# Redesigning a minibinder against an Lrp family regulator

The target was a DNA-binding Lrp family transcriptional regulator from Pseudomonadota.

Target sequence: MEETGVIQGYTATLDRRQVGLGVLAFIRVKIDSHSEAEAEKFSHDVLKLSEVVACYSIAGDADFLLQVVAADLDSYADFAMAVVRRLPRIKEMQTTFVLKEIKAFKGFPLDVEQR

Starting binder sequence: DTILRRFKRQLLRLVRRFERFFEELAKDDDDDEPKPFVAELKDFIAKIKGLDDSSSDEDLVAFLQEFFRTLFKFLLRRRDKD

Structure prediction before any mutation:
């Protein structure tokens, strides 16, 4: 798998609460962008935010979906204020907090029926 | 204690933190813009205090998400004026 580029690296899956990350949230962000360059700047600046563990360009009423972890609600609020200061052209933001992880992401499935 | 009860305590502390922050901002600024937001925060505090151990996760999440929705609207409005 490594020789084919299917495995791009190795990571361990950690229980976020055992390492002190008690808040998991998703932020839907709408930007006021009129060009690809403006959307790319938002995307580039998001990569600098260590609290953002994933970011997706999405369809619908929002442009981006950010997956965010923080130690607690105070830390989440501090991060949210930094987002407003640092990310360009935000028009709207909506947070959805995770109450329970029913099935956590553990990597992409492999086709085990292939031989 | 449940994860819900712990979040209630954290949420109340958080809303009181921002209530105090914007109260001080309103004192140091000729702009009265933070005062309606402070009033909203006081309403949130009263509603959170009305929740008890029988309150659902959905009730707590609704308050939490409404608080951040309101906070973001205010912060983005101030940024756009500057």
């Amino acid at each position: 798998m490594e020789e084919t580029g299917v495995i791009q690296g190795y990571t361990a899956t950690l229980d976020r609460r055992q390492v002190g990350l008690g808040v998991l949230a998703f932020i839907r962000v709408k930007i006021d962008s009129h060009s690809e360059a403006e959307a790319e700047k938002f995307s580039h600046d998001v990569l600098k935010l260590s609290e953002v563990v994933a970011c997706y360009s999405i369809a619908g009423d929002a442009d981006f979906l950010l997956q965010v972890v923080a130690a607690d609600l105070d830390s989440y609020a501090d991060f949210a204020m930094a987002v407003v200061r640092r990310l360009p052209r935000i028009k709207e933001m909506q947070t959805t907090f995770v109450l329970k992880e029913i099935k956590a992401f553990k990597g992409f499935p492999l086709d085990v029926e292939q031989r | 204690d449940t994860i819900l009860r712990r979040f209630k305590r954290q949420l109340l502390r958080l809303v009181r933190r921002f209530e105090r922050f914007f109260e001080e901002l309103a004192k140091d600024d000729d702009d009265d813009e933070p005062k309606p937001f402070v009033a909203e925060l006081k309403d949130f505090i009263a509603k959170i205090k009305g929740l008890d151990d029988s309150s659902s996760d959905e009730d707590l999440v609704a308050f939490l998400q409404e608080f951040f929705r309101t906070l973001f609207k205010f912060l983005l409005r101030r940024r756009d004026k500057d």

Every structure and binding outcome described here was computed rather than measured.

## Step 1

The binder received histidine in place of Phe68, which packed against target Tyr76, Ala77 and Phe97, and valine in place of Leu75, which touched target Val84. With these replacements, predicted binding was far weaker than for the starting design, which was retained. No reliable complex emerged, perhaps because both changes removed nonpolar surface.

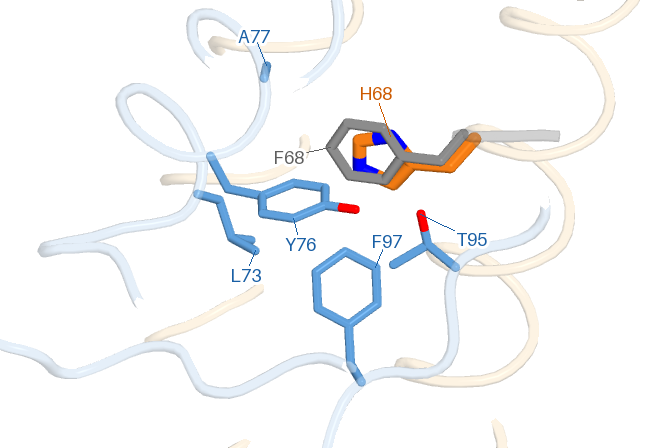
Histidine (orange) in place of binder Phe68 (gray), with target Tyr76, Ala77 and Phe97 (blue). The close-ups each come from a single predicted structure, whose polar contacts are dashed; the text follows the consensus of the predictions, so the two can differ.

## Step 2

Glutamate went in place of Leu64, which touched target Leu73 and Phe97, and phenylalanine in place of Leu75, beside target Val84. In short, the prediction was worse binding, and neither was kept. Glu64 lost target Leu73, while Phe75 shifted to target Met81. A charge in a hydrophobic patch may have been costly.

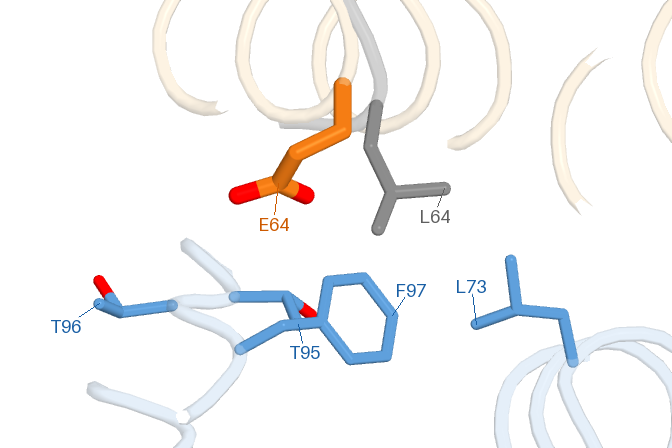
Glutamate in place of Leu64, with target Leu73 and Phe97.

## Step 3

This step put alanine in place of Glu58, which had no steady contact, and glutamate in place of Gln65, which touched target Thr96 and hydrogen-bonded to the target's Phe97 backbone. When modeled, the complex was essentially as stable as before, so the starting design remained. Glu65 only grazed those residues, but a new hydrogen bond from binder Arg17 to target Asp74 may have compensated.

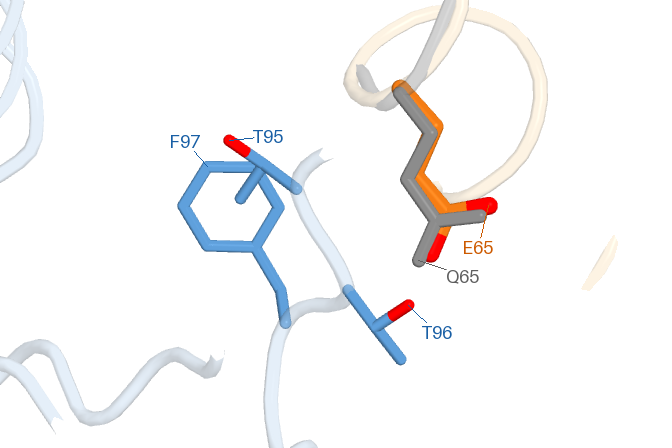
Glutamate in place of Gln65, with target Thr95, Thr96 and Phe97.

## Step 4

Methionine went in place of Phe68, which contacted target Tyr76, Ala77 and Phe97, and threonine in place of Phe72, which contacted target Ala80, Val84 and Met93. Versus the starting design, this variant was predicted to be the stronger binder, and it became the best design so far. Met68 kept the same partners, Thr72 kept target Val84 and Met93, and binder Phe7 reached target Leu73. Flexible, nonpolar methionine and compact threonine may have fitted more easily than rigid rings, though neither was tested alone.

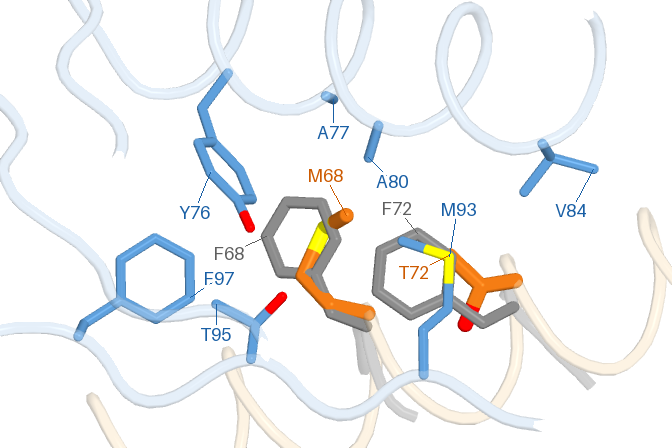
Methionine in place of Phe68 and threonine in place of Phe72, with target Tyr76, Val84, Met93 and Phe97.

## Step 5

Next came tyrosine in place of Phe18, which lay against target Ala77 and Met81, and tryptophan in place of Asp57, which brushed target Leu99. With both present, predicted binding was weaker than for the best design so far, and both were dropped. Each position kept its partners, leaving the decline unexplained.

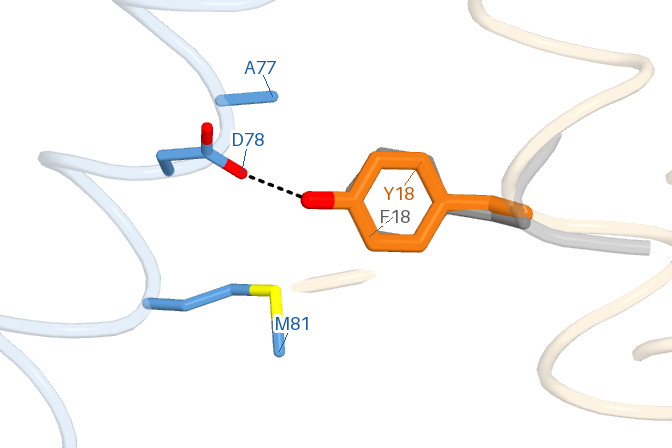
Tyrosine in place of Phe18, with target Ala77, Asp78 and Met81.

## Step 6

Threonine went in place of Arg13, which grazed target Asp74, and glutamate in place of Thr72, which touched target Val84 and Met93. The computed verdict was much worse binding, and the pair was discarded. Thr13 made no lasting contact, while Glu72 hydrogen-bonded to target Thr95 but lost Val84. That bond may not have repaid the cost of placing a charge against nonpolar surface.

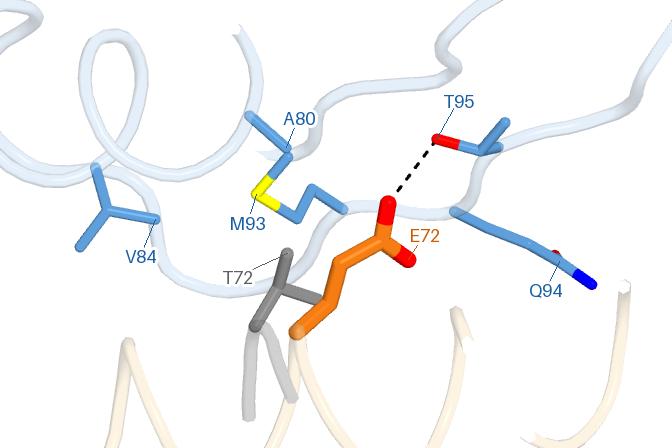
Glutamate in place of Thr72, with target Val84, Met93 and Thr95.

## Step 7

The binder received phenylalanine in place of Gln10, which brushed target Leu73, and isoleucine in place of Leu76, which touched target Val84 and Ile90. When modeled, the complex was greatly destabilized, so neither was kept. Phe10 packed against target Leu73, and Ile76 against target Val84, Lys91 and Glu92, while binder Met68 lost target Ala77. These contacts did not reveal which replacement was responsible.

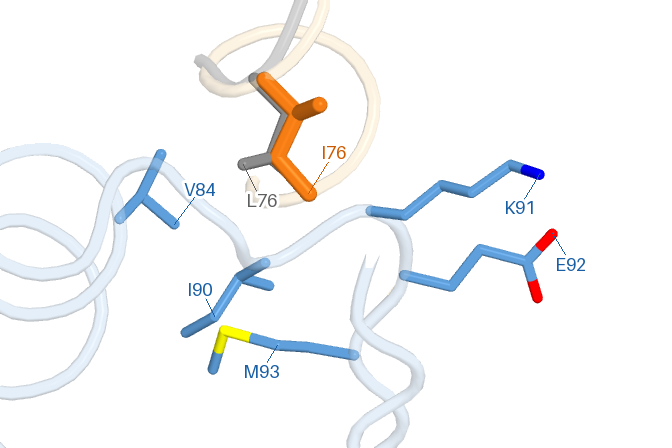
Isoleucine in place of Leu76, with target Val84, Ile90, Lys91 and Glu92.

## Step 8

Serine went in place of Leu14, which rested on target Leu73 and Asp74, and lysine in place of Arg17, which formed salt bridges with target Asp74 and Asp78. Versus the best design so far, this was predicted to be a far weaker binder and was rejected. Its placement was uncertain. Serine offers little packing surface, and lysine may span two carboxylates less readily than arginine's forked tip.

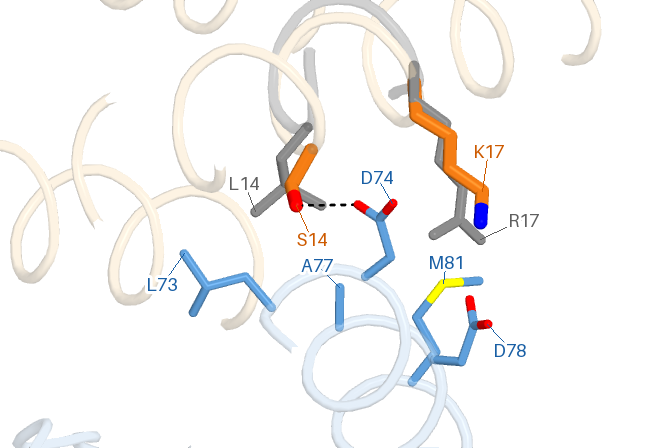
Serine in place of Leu14 and lysine in place of Arg17, with target Leu73, Asp74 and Asp78.

## Step 9

This step put asparagine in place of Leu11, which grazed target Leu73, and phenylalanine in place of Arg17, the partner of target Asp74 and Asp78. With these replacements, predicted binding was far weaker, and both were dropped. No dependable arrangement emerged, plausibly because phenylalanine cannot form salt bridges.

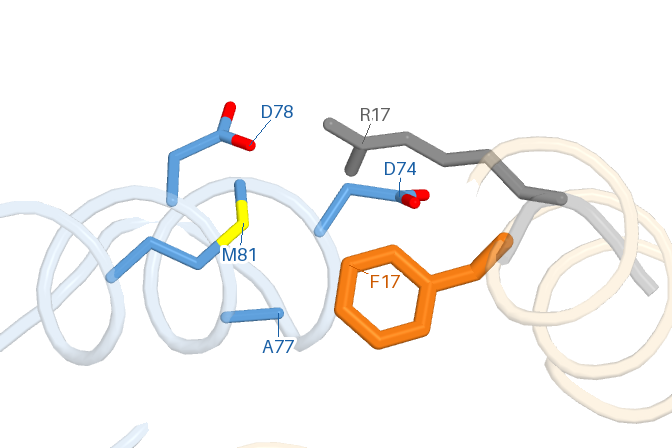
Phenylalanine in place of Arg17, with target Asp74 and Asp78.

## Step 10

Histidine went in place of Arg17, which bridged those same aspartates, and leucine in place of Arg79, which hydrogen-bonded to the target backbone at Val84, Leu87 and Ile90. In short, much worse binding was expected, and neither was kept. His17 had no steady partner, and Leu79 merely packed against target Val84. Losing both polar anchors probably explained the decline.

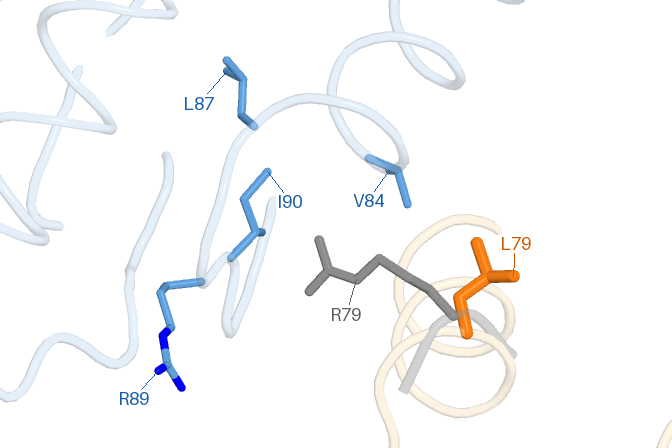
Leucine in place of Arg79, with target Val84, Leu87 and Ile90.

## Step 11

Next came lysine in place of Leu14, which touched target Leu73 and Asp74, and serine in place of the salt-bridging Arg17. When modeled, the complex was severely destabilized, and the variant was discarded. No trustworthy placement was found, suggesting that a nearby positive charge could not substitute for the original packing and salt bridges.

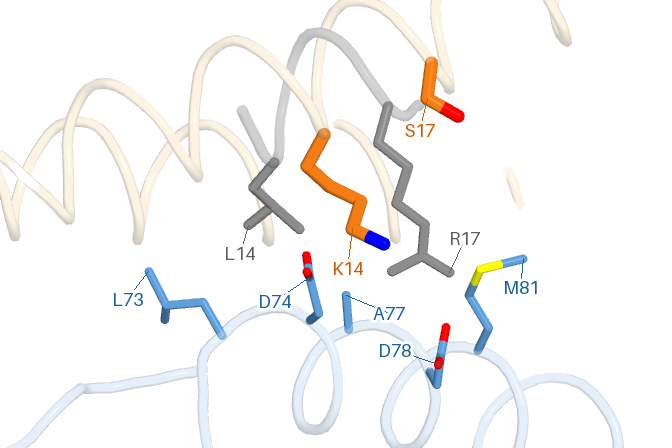
Lysine in place of Leu14 and serine in place of Arg17, with target Leu73, Asp74 and Asp78.

## Step 12

Valine went in place of Leu14, beside target Leu73 and Asp74, and alanine in place of Val61, beside target Leu99. Versus the best design so far, this variant was computed to bind far more weakly and was rejected. Both positions kept their partners, but binder Gln65 lost its hydrogen bond to target Phe97, and binder Met68 lost target Ala77. Shorter side chains may have shifted the binder's seating.

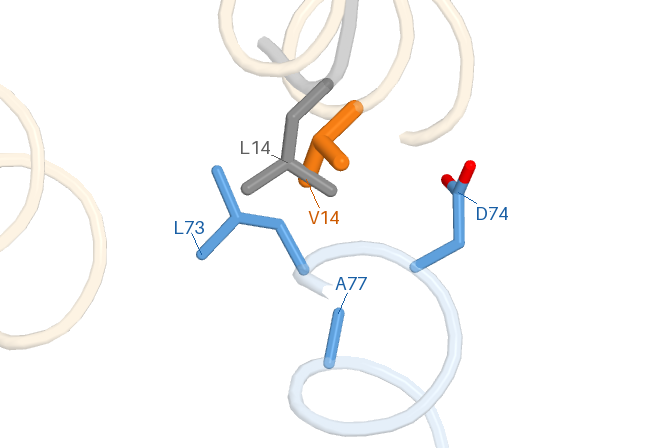
Valine in place of Leu14, with target Leu73, Asp74 and Ala77.

## Step 13

The binder received phenylalanine in place of Leu11, which brushed target Leu73, and lysine in place of Leu64, which touched target Leu73 and Phe97. With both present, predicted binding was far weaker, and neither was kept. The new residues met the same partners, but binder Phe7, Thr72 and Arg79 lost contacts. As in step 2, charge at position 64 may have suited its hydrophobic neighbors poorly.

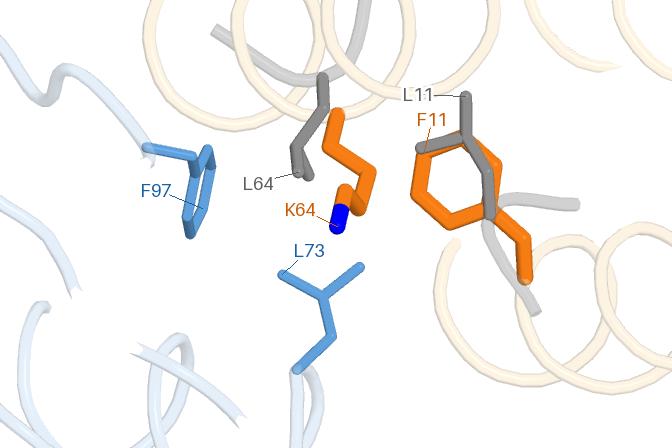
Lysine in place of Leu64 and phenylalanine in place of Leu11, with target Leu73 and Phe97.

## Step 14

Leucine went in place of Gln10, which grazed target Leu73, and phenylalanine in place of Leu76, which contacted target Val84 and Ile90. The computed verdict was much worse binding, and both were dropped. Without a reliable complex the cause was unclear, although step 7 had also made position 10 hydrophobic.

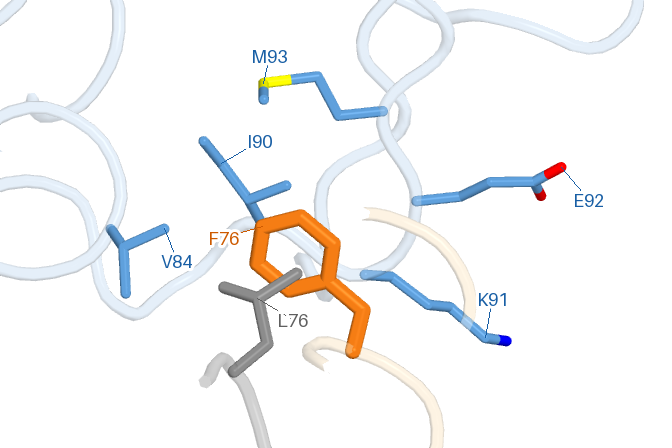
Phenylalanine in place of Leu76, with target Val84 and Ile90.

## Step 15

This step put glycine in place of Leu76, beside target Val84 and Ile90, and isoleucine in place of Arg79, which bonded to the neighboring target backbone. When modeled, the complex was greatly destabilized, and the pair was discarded. The binder found no convincing position. Glycine may have loosened the helix, and isoleucine's side chain cannot donate hydrogen bonds.

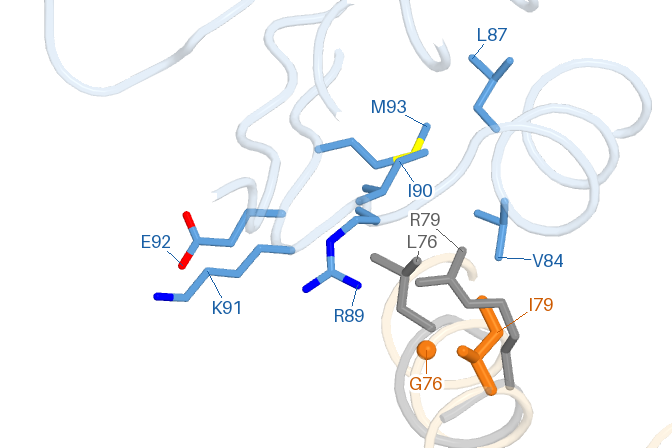
Isoleucine in place of Arg79 and glycine in place of Leu76, with target Val84, Leu87 and Ile90.

## Step 16

Glutamate went in place of Gln65, which contacted target Thr96 and Phe97, and isoleucine in place of Leu76, which contacted target Val84 and Ile90. Versus the best design so far, this was predicted to be the stronger binder, and both were kept. Glu65 preserved the packing and backbone hydrogen bond, Ile76 met target Val84, Lys91 and Glu92, and binder Arg79 added a hydrogen bond to the target's Pro88 backbone. A closer fit to that loop may have helped. However, the same bond appeared in step 7, where Phe10 perhaps outweighed it, and neither replacement was tested alone.

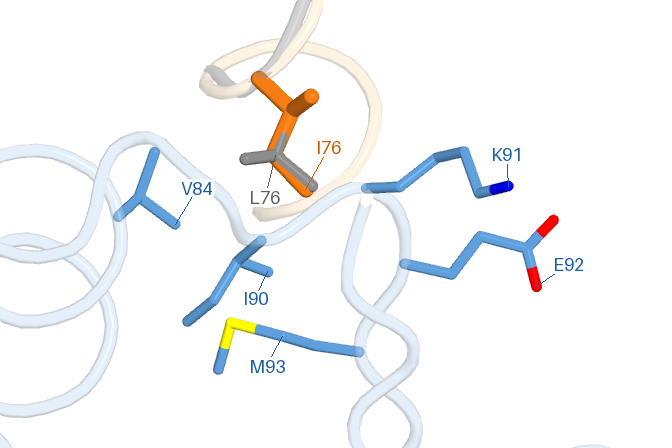
Isoleucine in place of Leu76, with target Val84, Ile90, Lys91 and Glu92.

## The resulting design

The best design overall combined steps 4 and 16, carrying Glu65, Met68, Thr72 and Ile76. It had a confidently modeled interface and was predicted to bind far better than the starting design.

Final binder sequence: DTILRRFKRQLLRLVRRFERFFEELAKDDDDDEPKPFVAELKDFIAKIKGLDDSSSDEDLVAFLEEFMRTLTKFLIRRRDKD

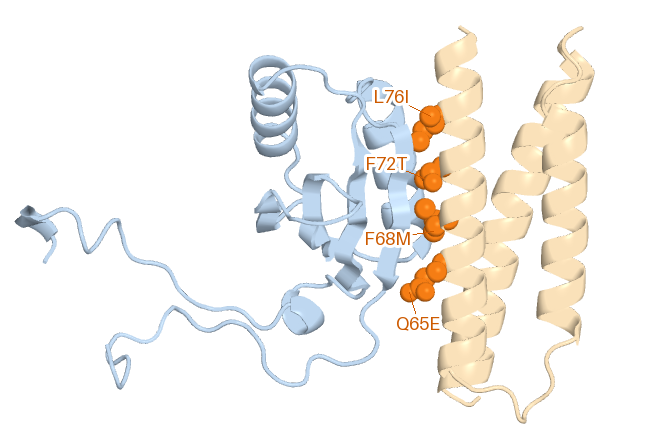
The final complex, with the target pale blue, the binder pale orange and the changed side chains as orange spheres.

## What this target wants from a binder

The predictions favored a largely hydrophobic interface with two arginine anchors. On the binder's first helix, Arg17 paired with target Asp74 and Asp78, while nonpolar Phe7, Leu14 and Phe18 covered target Leu73, Ala77 and Met81. On the third helix, Arg79 hydrogen-bonded to the target backbone between Val84 and Ile90. That helix also offered nonpolar Val61, Leu64 and Met68 around target Phe97, Glu65 against the same strand, compact Thr72 against target Met93, and aliphatic Leu75 and Ile76 against target Met81 and Val84.

The predictions disfavored variants that replaced either anchor, put charge at binder position 64 or 72, shortened Leu14, or made position 10 hydrophobic. Because replacements always came in pairs, these preferences for individual positions remain inferences.